The starting design was a nanobody of 124 residues, modelled against a cupin from Actinomycetes. It sat with CDR2 and CDR3 spread across the target's strands and loops, while CDR1 and part of the framework also reached the surface. All the structures and binding outcomes described here were computed, and none was measured.

Target sequence: MTAAPIDLFSSFIHLDRSGQVSAGQPVFDSERDGWQVMTFHVETDADVHGDHWEIHTEADELVSCLTGGIRLHFRPEQPGEQTEGEAEGEAGGRTEEQVEEQVEEEIKLAAGTAVIVPRGRWHRITLDGPSDIMSVTLPRGSRLKKRTEV

Starting nanobody: DVQLVESGGGLVQPGGSLRLSCAASGFTFSDHAMGWFRQAPGKEREFIGAISRGGRNVYYAVSEKGRFTISRDNSKNTLYLQMNSLRPEDTAVYYCAALEPGFIGSRIFGPAYWGQGTLVTVSS

The predicted pose of the binder on its target:
């Protein structure tokens, strides 16, 4: 059998549990257990949904920068927001300049680099310029949230 | 309130062309990747292709083999499907869908809203 080239920018690649690799259409079945490899050329915030947070709850995600440059942002985790008492009491970092002040995590990806996005972390992408991105994602359990301006 | 309304379907001879439109209202069109699907009589609904929210990335089912082109105009809240070299097996009801707003292709989250469909019949 002779392998044929696949256009990564117009096809999704599927990796199943048996080790089979195929090019095909996207999988819409939320119960499907399998990974998708998706490749994008991006130039604008709309191309990368910079106004949304994403979360993958069942598996870690690989995000690679093939050309150009991108930034991955993680939404700060808010330990005190889990309970109403902590939110209304001594708001931990507000009065004492504490180390609890959360800093948004930002990871710059130059061409040829990648990041492992941990499951359970809200994240988004911004661009340093036109770029090509490849992601390896398990679609089941993933969600989106529009980024709210304060 | 959310509506996706397909139009442009009809009867066409083999080898012909049609351009389908999908007019969107009731949601922020530019926040969504969009897709085209079709369902032939007696068959399951099948994916044709999808286009990113900005229109830059377009993905097609392998079976389309370059005959179909998806585009969008965010200023008019309209999605398009240009179909060329039509064959009798392209006879189906064609649906547009708004995908969950998401990572570039939004392919991981599936359709959030569906249109009601427009019939395309390819027959001599």
């Amino acid at each position: 059998m002779t392998a044929a080239p696949i256009d990564l920018f117009s096809s999704f690649i599927h990796l199943d549990r048996s080790g089979q690799v195929s090019a095909g259409q996207p999988v819409f079945d939320s119960e499907r257990d399998g990974w998708q490899v998706m490749t994008f050329h991006v130039e604008t915030d709309a191309d990368v949904h910079g106004d949304h947070w994403e979360i993958h709850t069942e598996a870690d995600e690989l995000v690679s920068c093939l050309t150009g440059g991108i930034r991955l942002h993680f939404r700060p985790e808010q330990p005190g927001e889990q309970t109403e008492g902590e939110a209304e009491g001594e708001a931990g970092g507000r009065t004492e300049e504490q180390v609890e002040e959360q800093v948004e995590e930002e990871i710059k990806l130059a061409a040829g680099t990648a990041v492992i996005v941990p499951r359970g972390r809200w994240h988004r992408i911004t661009l340093d310029g036109p770029s090509d991105i490849m992601s390896v994602t398990l679609p089941r359990g993933s969600r989106l949230k529009k980024r709210t301006e304060v | 309130d959310v509506q996706l309304v397909e139009s442009g379907g009809g009867l066409v001879q083999p080898g012909g062309s049609l351009r389908l439109s999908c007019a969107a209202s009731g949601f922020t069109f530019s926040d969504h990747a969009m897709g085209w699907f079709r369902q032939a009589p007696g068959k399951e609904r099948e994916f044709i292709g999808a286009i990113s929210r900005g229109g830059r990335n377009v993905y097609y089912a392998v079976s389309e083999k370059g005959r179909f082109t998806i585009s969008r105009d965010n200023s008019k809240n309209t999605l398009y499907l240009q179909m060329n070299s039509l064959r009798p097996e392209d006879t189906a009801v064609y649906y547009c869908a708004a995908l969950e707003p998401g990572f570039i292709g939004s392919r991981i989250f599936g359709p959030a809203y569906w249109g009601q469909g427009t019939l395309v019949t390819v027959s001599s």

Numbering runs sequentially along each chain and follows no antibody scheme. In CDR2, Arg53 formed a salt bridge with the target's Asp51, and Arg56 paired with its Glu43 and Asp47. Asp31 in CDR1 bridged to target Lys146, although it also lay near the like charge of Asp51. The framework's Phe37 and Phe47 met target Phe28, and CDR3 laid mostly hydrophobic side chains against target Phe40 and the stretch from Pro139 to Leu144. A script chose the mutations, always in the nanobody, and applied them to the working design, meaning the best one so far.

The first round changed Phe109 to Met, and the variant ranked far worse. This CDR3 ring had rested against the target's Ser142, Arg143 and Leu144. With methionine, the nanobody could not be placed reliably, so there were no new contacts to interpret. A flexible chain may have been a poor substitute for a broad, rigid face against that strand.

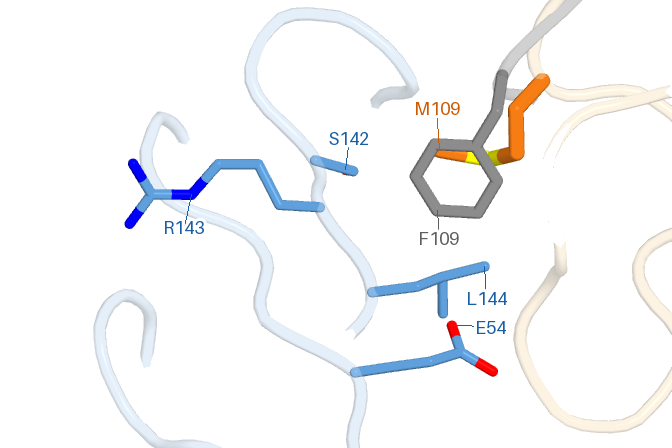
Phe109 to Met, overlaid on the earlier pose near target Glu54, Ser142, Arg143 and Leu144, with the old side chain gray, the new one orange and target residues blue. Throughout, dashed lines are the polar contacts of just the one model drawn; the text follows the consensus of the predictions, so the two can differ.

Round two combined Gly105 to Leu with Arg107 to Phe, and the pair was superior by the score. The glycine had made no consistent contact, whereas leucine reached the target's His49, Glu54 and Leu144. The arginine had leaned on target Phe28; phenylalanine kept that contact, added Phe12, Pro26 and Phe40, and hydrogen-bonded through its backbone to Gln36. Burying more nonpolar surface probably helped, but the pose also shifted, and neither mutation could be credited alone. Both were carried forward.

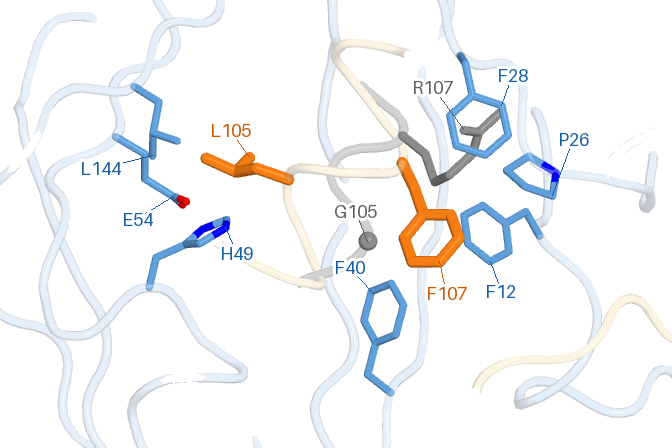
Gly105 to Leu and Arg107 to Phe, with target Phe12, Pro26, Phe28, Phe40, His49, Glu54 and Leu144.

Gly102 to Lys came next and ranked far worse. The lysine made a salt bridge to target Glu54, but the glycine's backbone hydrogen bond to target His49 disappeared, as did a bridge from binder Lys65 to target Asp7. A close backbone approach seemed to matter more here than a new charge pair.

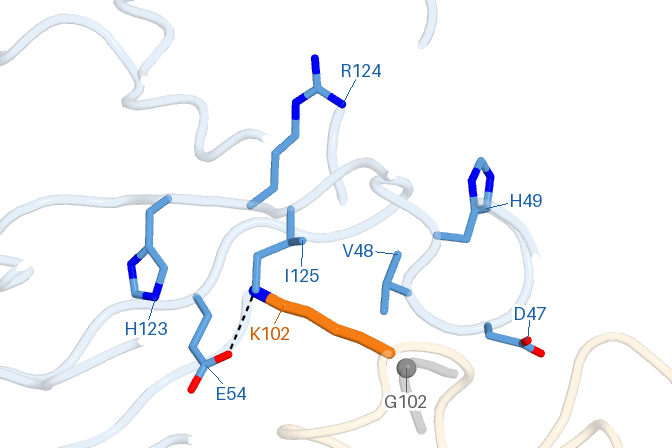
Gly102 to Lys, with target residues including Asp47, Val48, His49 and Glu54.

In round four, Phe103 to Pro gave a design that ranked better. The phenylalanine had lain against the target's Phe40 and Asp47, and proline settled instead on Val48 and His49. Binder Arg53 regained a contact with His49, although binder Tyr59 lost its hydrogen bonds to the target backbone at Ser10 and Ser11. Proline restricts its own backbone, so it may have held CDR3 in a shape suited to this surface. It joined the working design.

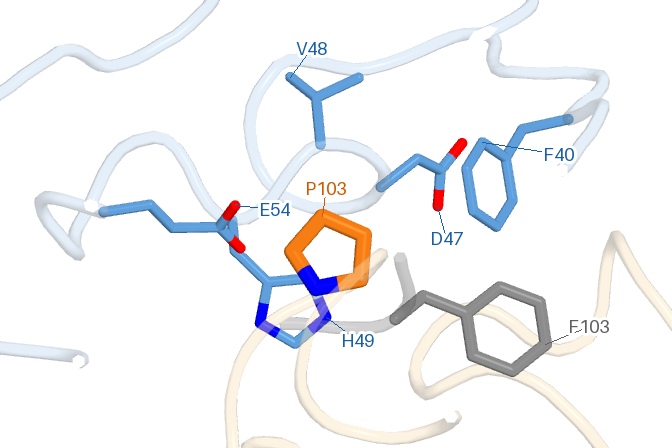
Phe103 to Pro among target Phe40, Asp47, Val48, His49 and Glu54.

Changing Pro101 to Gly in round five was inferior by the score. Proline had sat against target His52, while glycine only grazed His52 and Leu144. Removing the ring took away a small contact surface and probably loosened the loop.

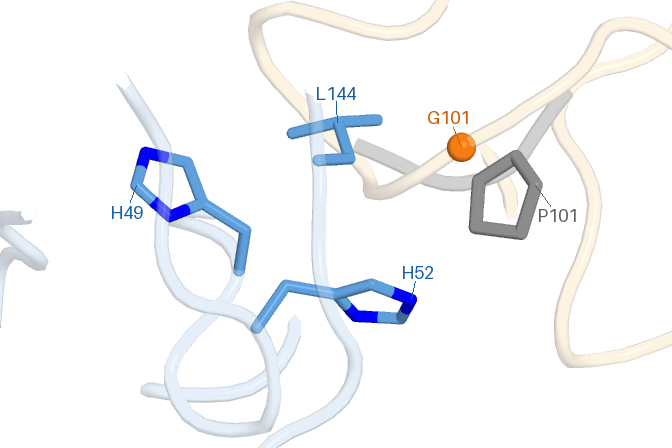
Pro101 to Gly beside target His49, His52 and Leu144.

Round six mutated Gly54 to Thr in CDR2, and the result ranked better. Glycine had scarcely reached target Asp47, but threonine fitted against Ala46 and Asp47 in a short helix and hydrogen-bonded to the aspartate. A small side chain with both a methyl and a hydroxyl plausibly suited that nonpolar and acidic pair. Binder Arg56 also gained contact with target His41 and Val42, while binder Asn57 and Tyr59 came away from target Phe40. Thr54 was kept, alongside Pro103, Leu105 and Phe107.

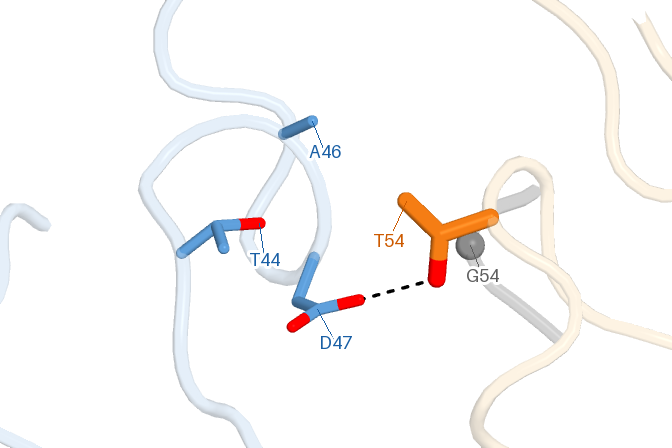
Gly54 to Thr next to target Thr44, Ala46 and Asp47.

Thr54 to Gln and Tyr59 to Leu, made together in round seven, were far inferior by the score. Glutamine lost the hydrogen bond and only brushed the target's Ala46 and Asp47. Leucine retained the tyrosine's contacts with target Ser10 and Phe12 and added Pro26. Elsewhere, the salt bridge from binder Asp31 to target Lys146 was lost. The local losses pointed toward the glutamine, though the two mutations were not separated.

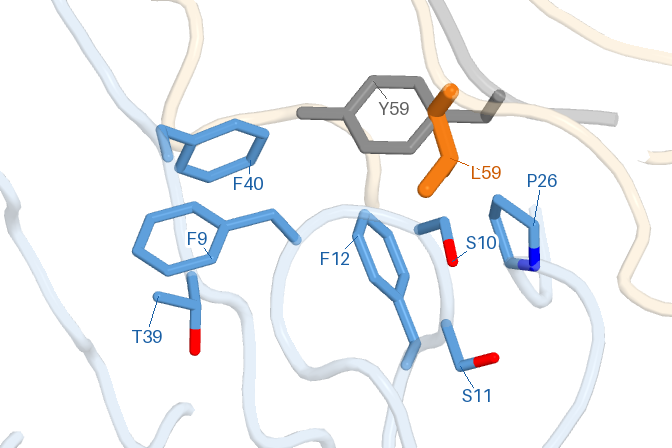
Tyr59 to Leu, with target residues including Ser10, Phe12, Pro26 and Phe40.

Round eight repeated Pro101 to Gly, now with Thr54 present, and it again ranked worse. In this working design the proline touched both His52 and Leu144 of the target. Glycine exchanged those contacts for a backbone hydrogen bond to His49, and binder Ile104 came off target Ser135 and Thr137. That suggested the proline helped position residues further along the loop.

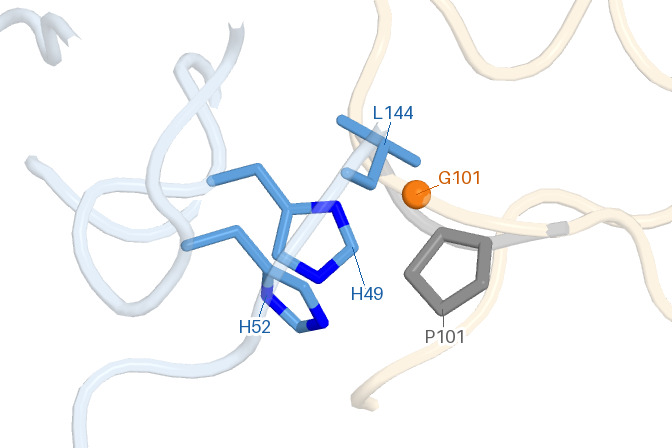
Pro101 to Gly, shown with the target's His49, His52 and Leu144.

With Ile104 to Gly and Phe109 to Tyr, the ninth variant ranked worse. Isoleucine had covered the target's Phe40, Ser135 and Thr137 and made a backbone hydrogen bond to Glu54; glycine kept only a glancing contact with Phe40. Tyrosine preserved the ring's contacts with target Ser30, Ser142 and Arg143, adding Leu144 and a hydrogen bond to Glu54. Losing the isoleucine was the likelier cost, but the effect of tyrosine alone remained unknown.

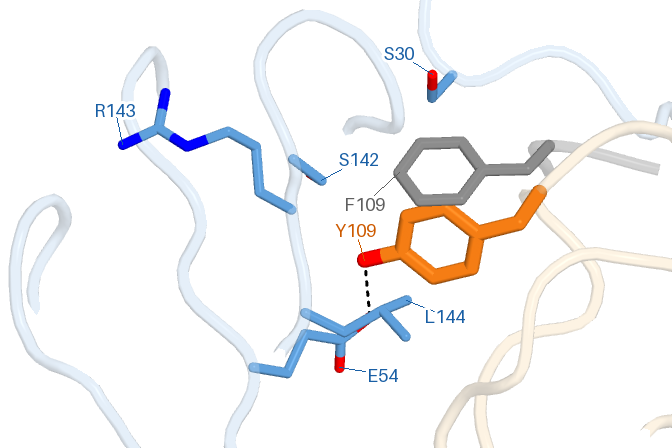
Phe109 to Tyr near target Ser30, Glu54, Ser142, Arg143 and Leu144.

Pro103 to Lys, in round ten, ranked far worse. By then the proline was nestled among the target's Phe40, Val48, His49 and Glu54, and of these lysine touched only Glu54. Binder Ile104 lost target Ser135 and Thr137, and binder Leu105 lost target Ser142. The site appeared to prefer a compact ring to either a long charged chain or the original bulky aromatic.

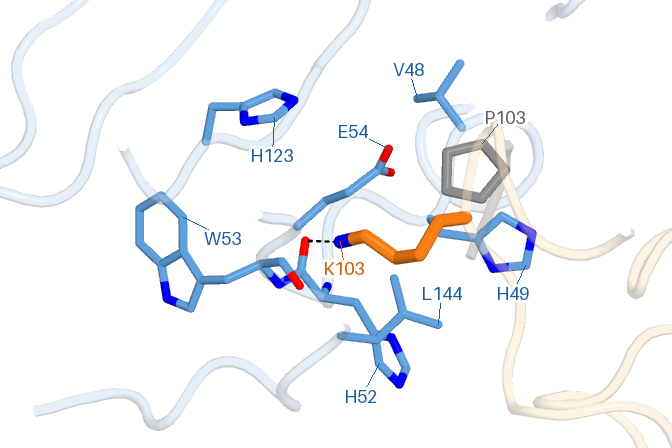
Pro103 to Lys, with target residues including Val48, His49, His52 and Glu54.

Round eleven exchanged Ile108 for Leu, which proved inferior by the score. Both residues made a backbone-to-backbone hydrogen bond with target Asp29 and touched Thr137 and Pro139, but leucine traded Ser30 for Gln36 and Met38. Nearby, binder Pro103 lost target Glu54 and binder Ile104 lost target Ser135. Branching close to the backbone may have mattered, though these mixed gains and losses did not clearly explain the result.

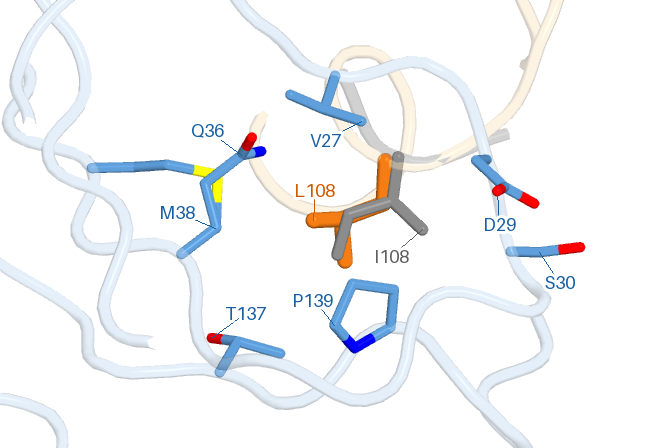
Ile108 to Leu, with target residues including Asp29, Ser30, Gln36, Met38, Thr137 and Pro139.

When round twelve took Pro101 to Ile, the design ranked worse. Isoleucine lost target His52 and barely reached Leu144. The backbone hydrogen bond from binder Gly102 to target His49 went too, and Ile104 again left the target's Ser135 and Thr137. Since neither glycine nor a larger hydrophobic residue could stand in, proline's backbone geometry was probably what counted.

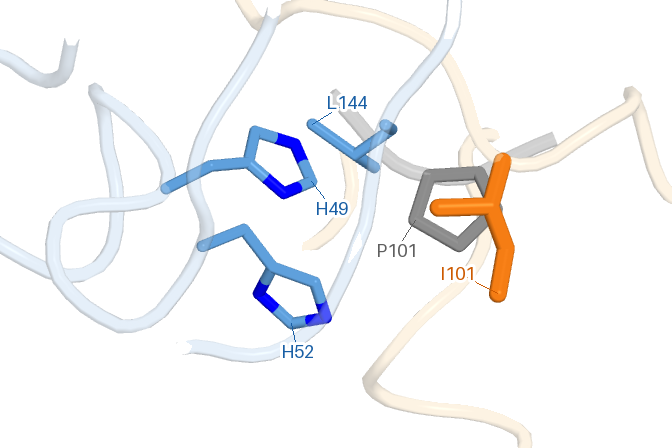
Pro101 to Ile beside target His49, His52 and Leu144.

Asn57 to Leu followed in round thirteen and was inferior by the score. Asparagine had hydrogen-bonded to the backbone of target His41. Leucine lay against His41, Val42 and Asp47, but its side chain could not make that bond, and binder Thr54 lost its packing against the target helix. The added nonpolar contact apparently did not repay those losses.

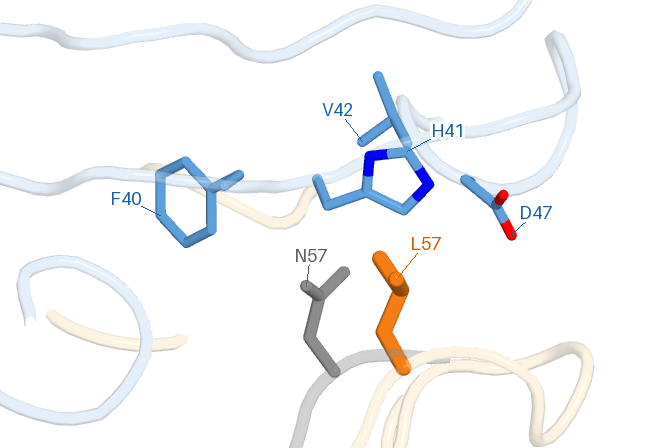
Asn57 to Leu near target Phe40, His41, Val42 and Asp47.

Round fourteen paired Arg56 to Tyr with Asn57 to Met, and the combination ranked worse. Tyrosine touched the target's Glu43 and Thr44 but gave up the arginine's salt bridges to Glu43 and Asp47. Methionine, like leucine before it, met target His41, Val42 and Asp47 without the hydrogen bond. Removing a positive charge from this acidic patch was plausibly costly, though its share could not be isolated.

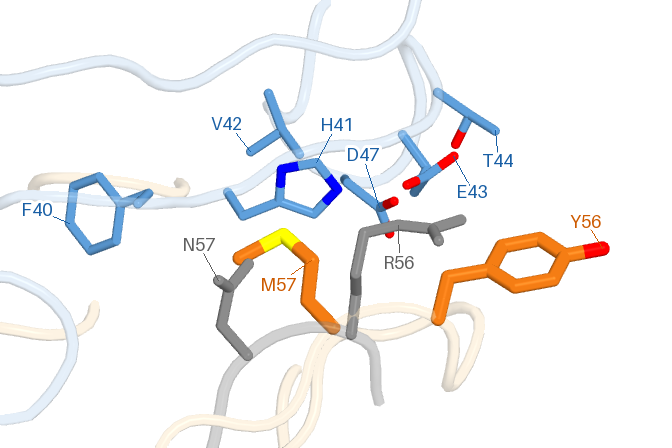
Arg56 to Tyr and Asn57 to Met, with target Phe40 through Thr44 and Asp47.

The mutation in round fifteen, Gly110 to Phe, was far inferior by the score. Glycine had been just within reach of target Phe28, and the variant yielded no trustworthy binding pose. The ring may have lacked room, or the loop may have needed glycine's backbone freedom; there were no contacts to decide between these.

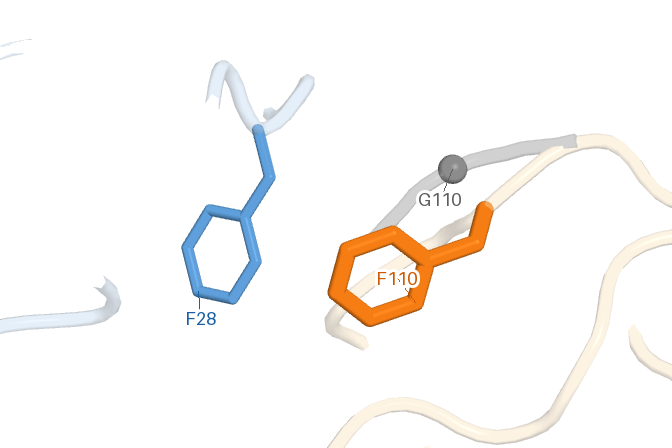
Gly110 to Phe beside target Phe28.

Round sixteen put Ile104 to Gly together with Ile108 to Leu, and this ranked worse. Glycine kept the backbone hydrogen bond to target Glu54 but lost Phe40, Ser135 and Thr137. Leucine now touched target Phe12, having left Ser30, Thr137, Pro139 and the backbone bond with Asp29. Binder Pro103 and Leu105 found new partners, which suggested that the loop had rearranged.

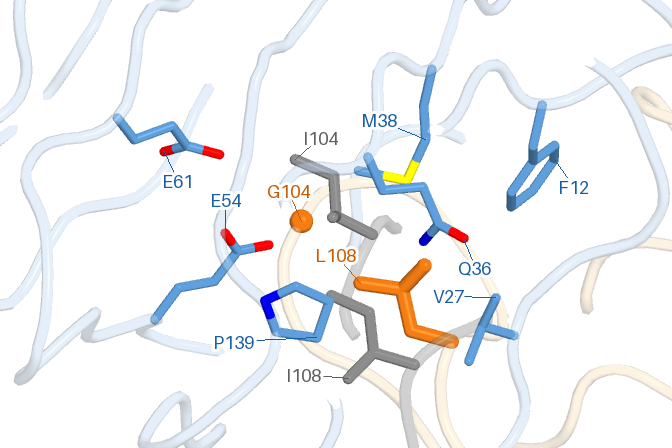
Ile104 to Gly and Ile108 to Leu, with target residues including Phe12, Met38, Glu54 and Pro139.

The best design overall was therefore the one from round six, carrying Gly54 to Thr, Phe103 to Pro, Gly105 to Leu and Arg107 to Phe. It ranked far better than the start, and its interface was predicted with confidence.

Final nanobody: DVQLVESGGGLVQPGGSLRLSCAASGFTFSDHAMGWFRQAPGKEREFIGAISRTGRNVYYAVSEKGRFTISRDNSKNTLYLQMNSLRPEDTAVYYCAALEPGPILSFIFGPAYWGQGTLVTVSS

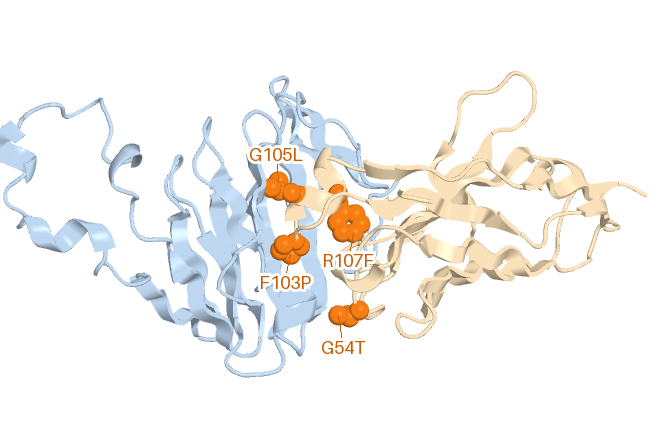
The whole final complex, with the target pale blue, the binder pale orange and the side chains that differ from the start as orange spheres.

Against this target, the predictions favored a polar CDR2 and a largely hydrophobic CDR3. In CDR2, that meant arginines at 53 and 56 facing the target's Asp51, Glu43 and Asp47, a small hydrogen-bonding threonine at 54, and an asparagine at 57 to reach the target backbone. In CDR3, they favored prolines at 101 and 103 around a glycine at 102, isoleucines at 104 and 108, an aromatic ring at 109 and glycine at 110. Leu105 and Phe107 were favored as a pair, the first ending up against target Glu54 and Ser142 through Leu144, the second against Phe12, Pro26 and Met38. The predictions argued against lysine at binder positions 102 and 103, methionine at 109, a bulky ring at 110, replacing either proline, and trading CDR2's polar bonds for nonpolar contact. A new salt bridge or hydrogen bond was not enough when the surrounding loop lost its fit.